The target is an RCK N-terminal domain-containing protein from Acidithiobacillaceae.

Target sequence: MPLKDHYIIVGDTPLARNSYRQLKDRGQVVRVILLRQPDDTYFQAEDVIIGDASDTDVLNQVQANVAAAVLALRADDSENAFIILATRELQGSAKTVAAVNDSKNLKRVQRVQPDMIIAPQVIGGEVLAMALNGEELSSDAILKMFQGNNQR

Starting minibinder: DDLVDEILKLLKKLMKKGGSSSAKRFVKLAKIAIDDEDDDDDDDDDDKKYKKIKDIIKAFMSSGSNDKEKQKALPKKAFDLL

The two are predicted to dock like this:
Amino acid sequence: MPLKDHYIIVGDTPLARNSYRQLKDRGQVVRVILLRQPDDTYFQAEDVIIGDASDTDVLNQVQANVAAAVLALRADDSENAFIILATRELQGSAKTVAAVNDSKNLKRVQRVQPDMIIAPQVIGGEVLAMALNGEELSSDAILKMFQGNNQR
Amino acid sequence: DDLVDEILKLLKKLMKKGGSSSAKRFVKLAKIAIDDEDDDDDDDDDDKKYKKIKDIIKAFMSSGSNDKEKQKALPKKAFDLL
């Protein structure tokens, strides 16, 4: 069956695994691109493709041009940036999501223009500080966290 | 201006020598790195960035283009310039 409006997750980080589970639990079609076969059976075998997602030939194998989103969730921030660039080169409709694992790379990743950024350590620190200071989590504060910067 | 034109010429040469994968990735990031010149992040840093880009390209061009380690390292060097 042809893929469309599916989700493509790249990486085998805890964030990638949790994102896979959350999307699958919501009934979404998910494909996972890994550089090598995983050691366990966390991902359903039929969902896994082995390849380098920064190569557009690999993204084409999972029909990334018509995906709902491509989530670059590897531990290496430079590799996530290249996955975003490869996805944008396809000129498809997929939204691009990039993880930033080292906060020093936040600006670098922003410059390749993903649609969303998730920086777990930055978000975790912001939420913790707001909670300890008695600040409220507004919808605007939450949205800014996904942009990966506080415009400040 | 002359520096941007020089870098674009060097990037074209790199595309011919470095193959389609690593050279293409470097060129895309290097173009992004130089596009911010007009956004006025820091004009003094622009000369240093352009010199680093030139040095990276020339070092790669002077070595064997079949060196897989240098080909793999090339895109990361461009990422570090962002």

All structures and effects described here come from computational prediction, and none is measured.

## Variant 1: D80N

Binder D80, in helix 4, hydrogen bonds through its backbone to target R108. Grafting D80N onto the starting design, our first baseline, leaves its predicted grip about the same. N80 keeps that bond, which suggests the negative charge contributes little.

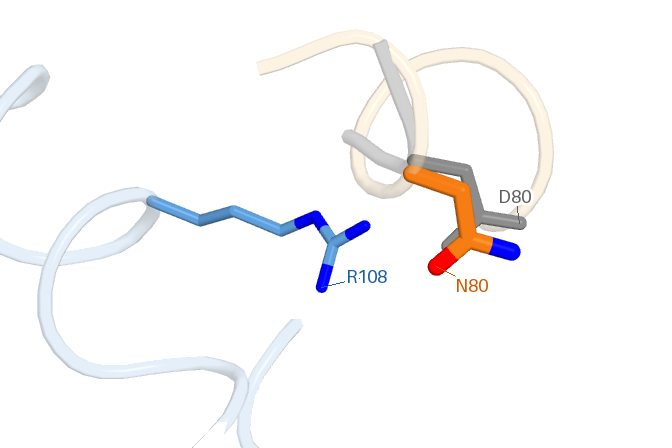
D80N beside target R108, with the old side chain gray, the new one orange and target residues blue. Here and below, any dashes link polar atoms that lie close in one sampled model; some don't hold up in repeat predictions, and the text doesn't count them.

## Variant 2: L82Q

Now L82Q, at the binder's C-terminus, where leucine packs against target R108 and makes a backbone hydrogen bond to R111. It is predicted to hurt binding badly. No reliable bound arrangement emerges. Leucine probably covers the hydrocarbon part of the arginine side chain, a job that suits a polar amide poorly.

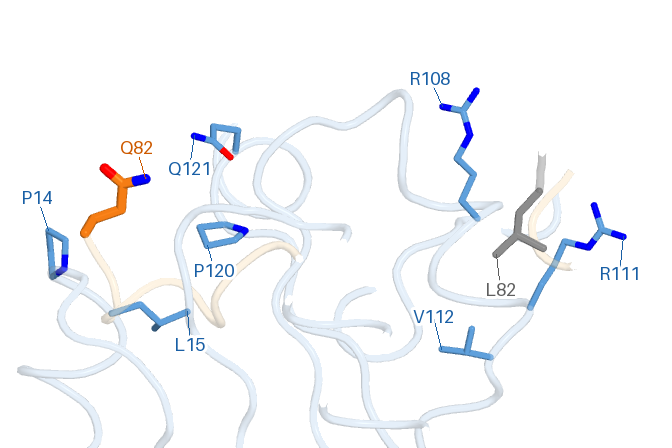
L82Q laid onto the earlier design's pose, near target residues including L15, R108, R111 and V112.

## Variant 3: L82Y

L82Y puts an aromatic ring in place of the same leucine, next to target R108 and R111. The computed verdict is strongly unfavorable. Again the binder has no convincing placement. Tyrosine offers plenty of nonpolar surface, so its bulk, flat shape or hydroxyl may be the problem.

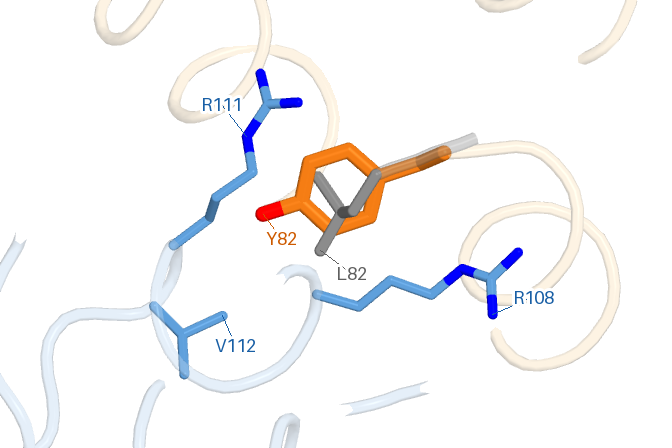
L82Y with target R108, R111 and V112.

## Variant 4: P75M

P75M replaces a proline in binder helix 4 that rests against target F82. Predicted affinity improves greatly, and this becomes the baseline.

M75 also touches F82. Its long, flexible side chain may fit the ring better, and removing proline may steady the helix. Binder helix 2 changes partners too: S21 gains a hydrogen bond to target T56, K24 packs against E89, and R25 against A86. Meanwhile, R25 loses its F82 contact and its earlier hydrogen bond to S54, and K28 loses its salt bridge to E89. The benefit may therefore extend beyond the methionine itself.

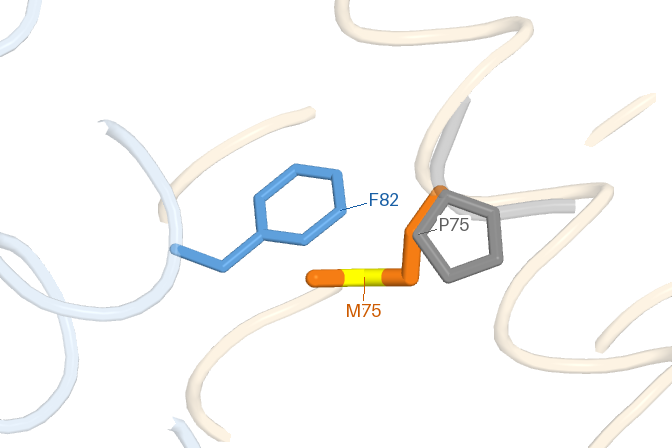
P75M with target F82.

## Variant 5: D80E

D80E lengthens the acidic binder residue whose backbone bonds to target R108. The modelled effect on binding is negligible. The bond persists and binder I32 picks up a contact with target V112, but the extra reach yields no salt bridge to R108.

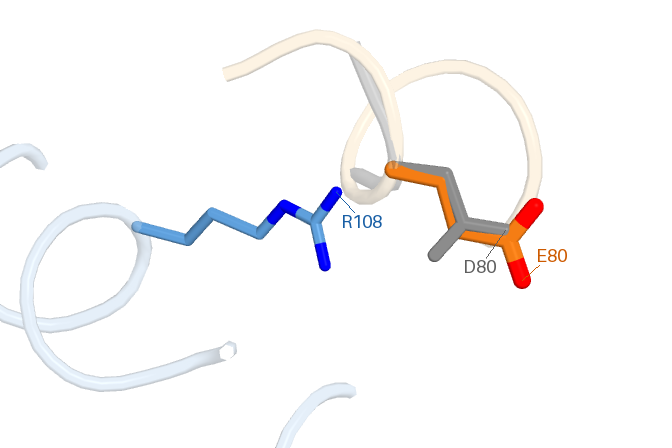
D80E with target R108.

## Variant 6: F79D

Binder F79 nestles among target D77, S78, A81, F82, N105, R108 and V109. Changing it by F79D is predicted to be severely destabilizing for binding. The complex no longer settles into a trustworthy arrangement. Aspartate likely leaves much of the ring's space empty while putting a negative charge near target D77.

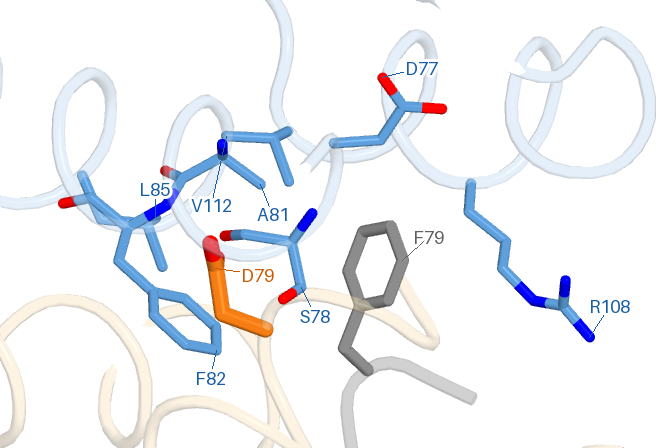
F79D laid onto the earlier design's pose, among target D77, S78, A81, F82, L85, R108 and V112.

## Variant 7: L82H

L82H returns to the terminal leucine, which contacts target R108 and R111. Grafting it onto the baseline greatly loosens the predicted grip.

H82 still touches R108, but backbone hydrogen bonds to R111 disappear from binder positions 32, 35 and 82. Binder D36 gains a salt bridge to R111, I32 meets V112, and K49 is no longer close to R111's like charge, yet these do not compensate. Together with glutamine and tyrosine, histidine suggests that this spot prefers an aliphatic side chain.

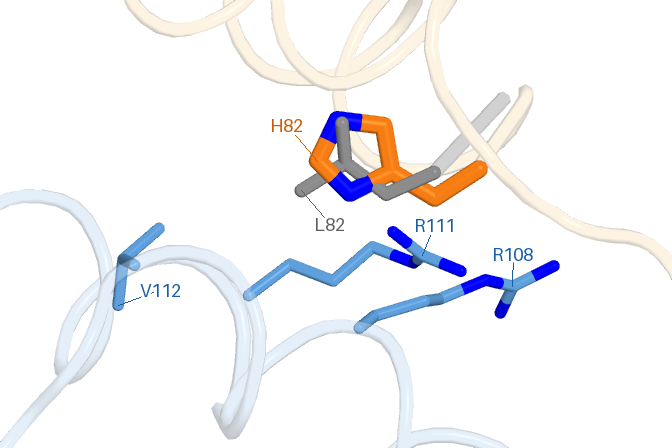
L82H with target R108, R111 and V112.

## Variant 8: R25I

Consider R25I in binder helix 2, where arginine packs against target S54 and A86 and hydrogen bonds to the S54 backbone. It is predicted to help binding, and joins P75M in the baseline.

I25 gives up the hydrogen bond and packs against S54, F82 and L85. A compact hydrocarbon plausibly suits this largely nonpolar patch better than a long, charged side chain. Binder L29 regains target F82, K28 recovers its salt bridge to E89, and S21 bonds to the T56 backbone, although binder F79 loses touch with F82.

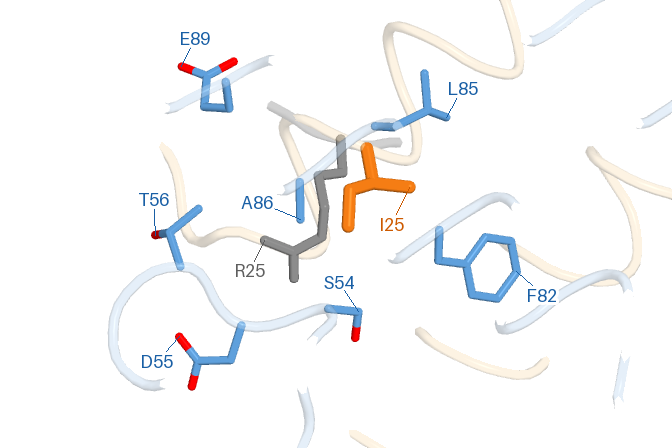
R25I with target residues including S54, F82, L85 and A86.

## Variant 9: G64P

G64P alters a binder loop glycine that has no consistent contact with the target. The predicted verdict is neutral. Proline makes no lasting contact either, and any stiffening of the loop seems unimportant to the interface.

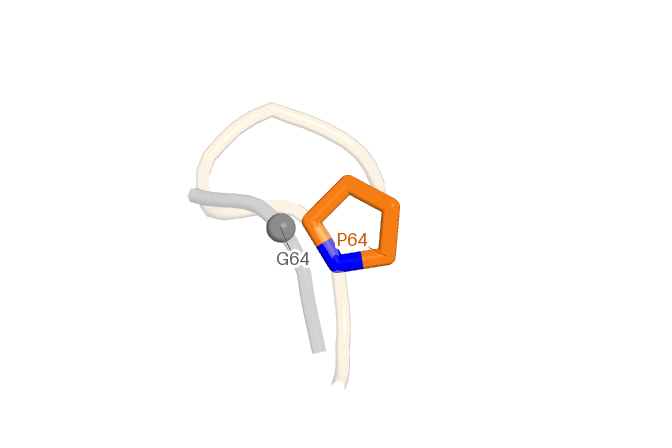
G64P, with no target residue close enough to draw.

## Variant 10: D36T

Binder D36, the site of D36T, is another loop residue without a regular partner on the target. Computed affinity stays near the baseline's. T36 packs against target R111, and binder L82 regains a backbone bond to it. However, binder I32 and D35 lose their bonds to R111, and K49 no longer sits near it. These changes may simply cancel, and the mutation is not kept.

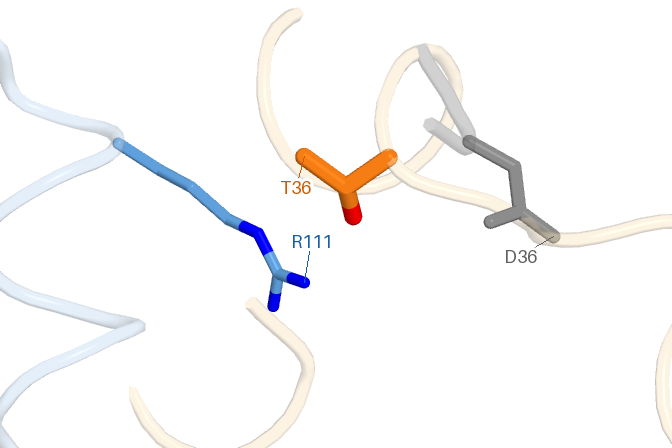
D36T with target R111.

## Variant 11: D80N

D80N comes up again, now on the P75M + R25I baseline, where binder D80 still bonds to target R108. The predicted effect is essentially nil. The bond survives, as you would expect of one made by the backbone.

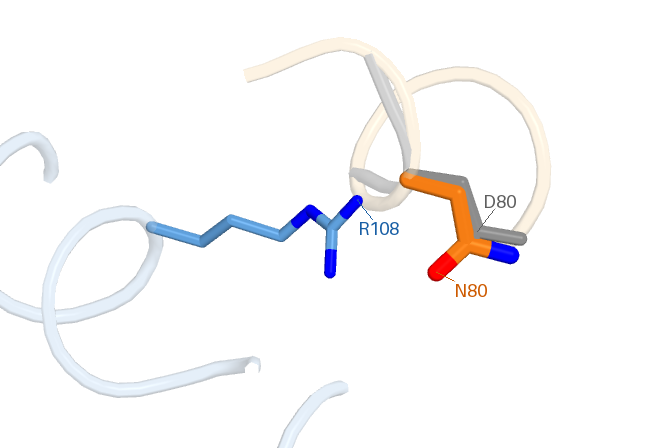
D80N on the updated baseline, with target R108.

## Variant 12: K48E

K48E reverses a charge in binder helix 3, at a lysine with no stable target contact. It comes out neutral for modelled binding. Glutamate finds no partner either, so the position is probably too far away for its charge to matter.

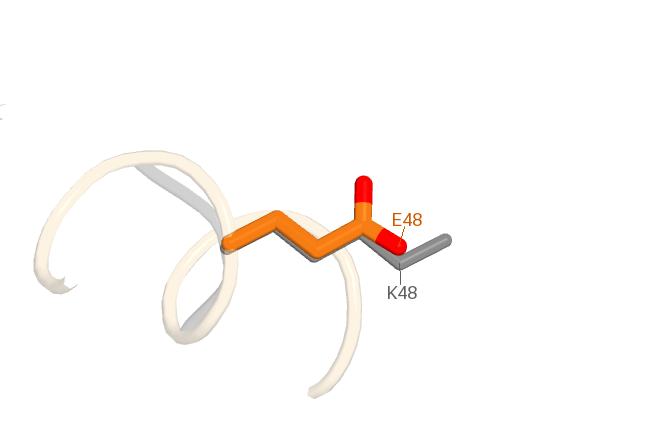
K48E, with no target residue near enough to show.

## Variant 13: K72R

Binder K72, in helix 4, forms salt bridges with target D52 and E79 and packs against E79 and F82. Grafting on K72R leaves the predicted grip much as it was. Arginine retains both bridges and the F82 contact, trading the packing against E79 for a hydrogen bond to S54. Either positive side chain appears to satisfy this acidic patch, and lysine stays.

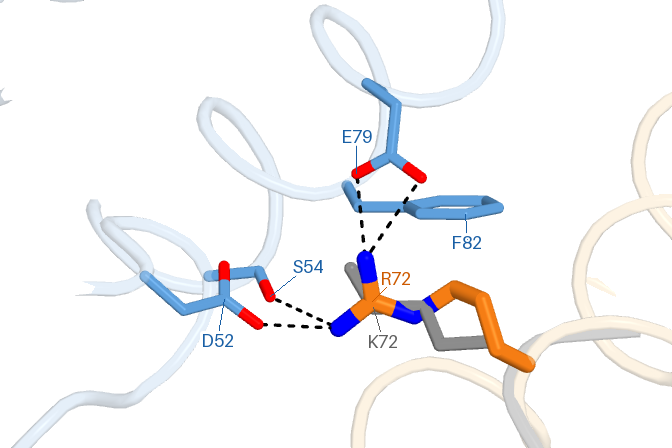
K72R with target D52, S54, E79 and F82.

## Variant 14: E37H

Next is E37H, at a binder loop glutamate that only grazes target R111. It makes no real difference to predicted binding. Histidine has no persistent contact, so the original one was probably worth little.

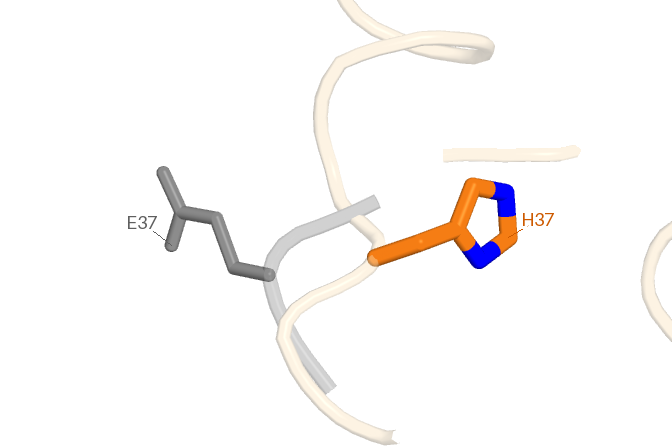
E37H with the old binder laid onto the new pose and no target residue close enough to draw.

## Variant 15: F79Y

F79Y adds a hydroxyl to the binder ring that lies against target D77, S78, A81, N105, R108 and V109. The computed verdict is neutral, so phenylalanine stays. Y79 hydrogen bonds to N105 and reaches F82 but loses D77 and V109, while binder I25 gains target A86. Set against the aspartate result, this suggests that filling the site with a ring matters more than an added hydrogen bond.

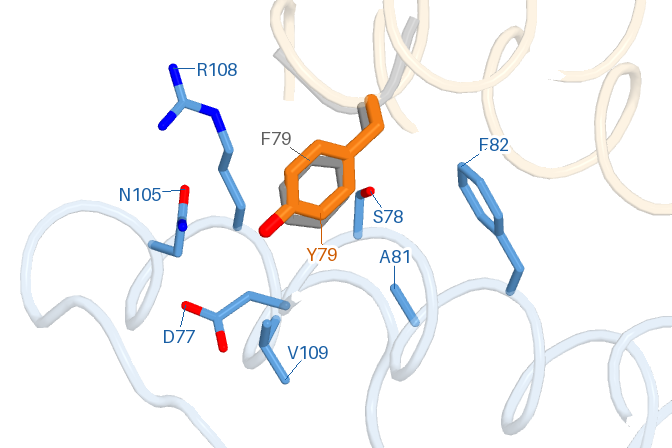
F79Y among target D77, S78, A81, F82, N105, R108 and V109.

## Variant 16: K28Q

K28Q removes the charge from a binder helix 2 lysine that packs against target L85 and forms a salt bridge with E89. Predicted affinity holds at about the baseline level. Q28 keeps the L85 contact and both packs against and hydrogen bonds to E89, while binder K24 loses its own bridge to E89. Charge pairing there looks replaceable.

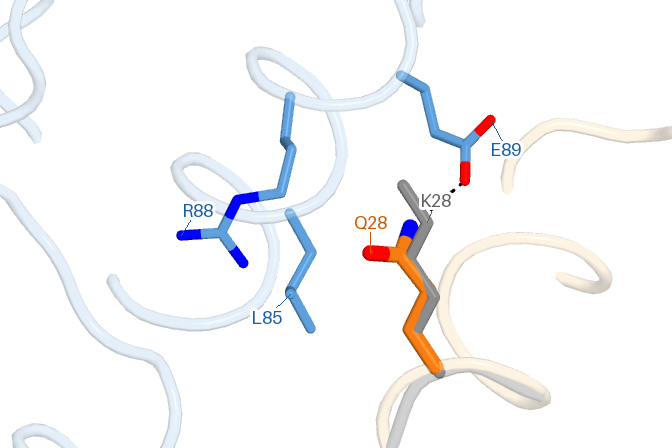
K28Q with target L85, R88 and E89.

## Variant 17: L82I

L82I swaps the binder's terminal leucine, packed against target R108, for its isomer. The modelled effect on binding is negligible, and leucine stays. I82 preserves the packing and adds a backbone hydrogen bond to R108. It is the only replacement tolerated here, supporting the inference that a medium-sized aliphatic side chain fits best.

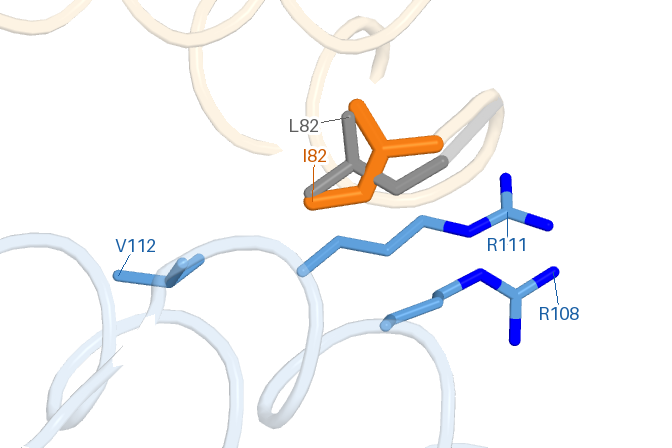
L82I with target R108, R111 and V112.

## What the target wants

The best design is R25I + P75M, which has a confidently modelled interface and is predicted to bind far better than the start.

Final sequence: DDLVDEILKLLKKLMKKGGSSSAKIFVKLAKIAIDDEDDDDDDDDDDKKYKKIKDIIKAFMSSGSNDKEKQKALMKKAFDLL

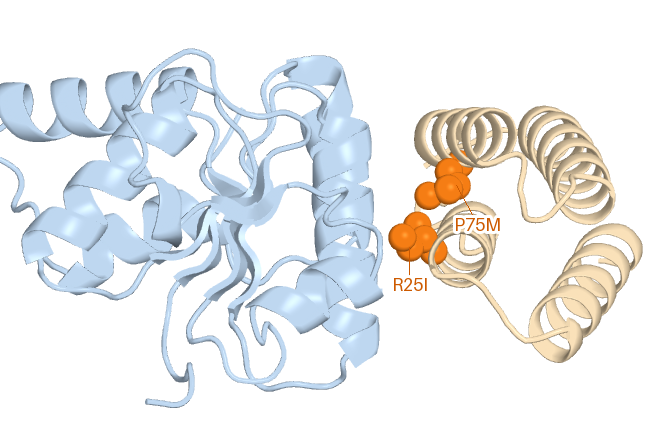
The final complex, with the target pale blue, the binder pale orange and the side chains changed from the start as orange spheres.

The predictions favor nonpolar packing around target F82 and L85, supplied by binder I25, L29 and M75. Methionine at 75 brings the large gain, and isoleucine at 25 adds to it. They also favor phenylalanine or tyrosine at binder 79, between target A81, N105 and R108, and leucine or isoleucine at binder 82, against R108.

The polar contacts look more forgiving. Lysine or arginine at binder 72 suits target D52 and E79, and lysine or glutamine at 28 suits E89. Binder 80 bonds through its backbone and accepts aspartate, asparagine or glutamate. The mutations tried at 36, 37, 48 and 64 offer no predicted gain.

Going by the predictions, avoid aspartate at binder 79 and glutamine, histidine or tyrosine at 82, and don't expect an extra hydrogen bond to pay off by itself.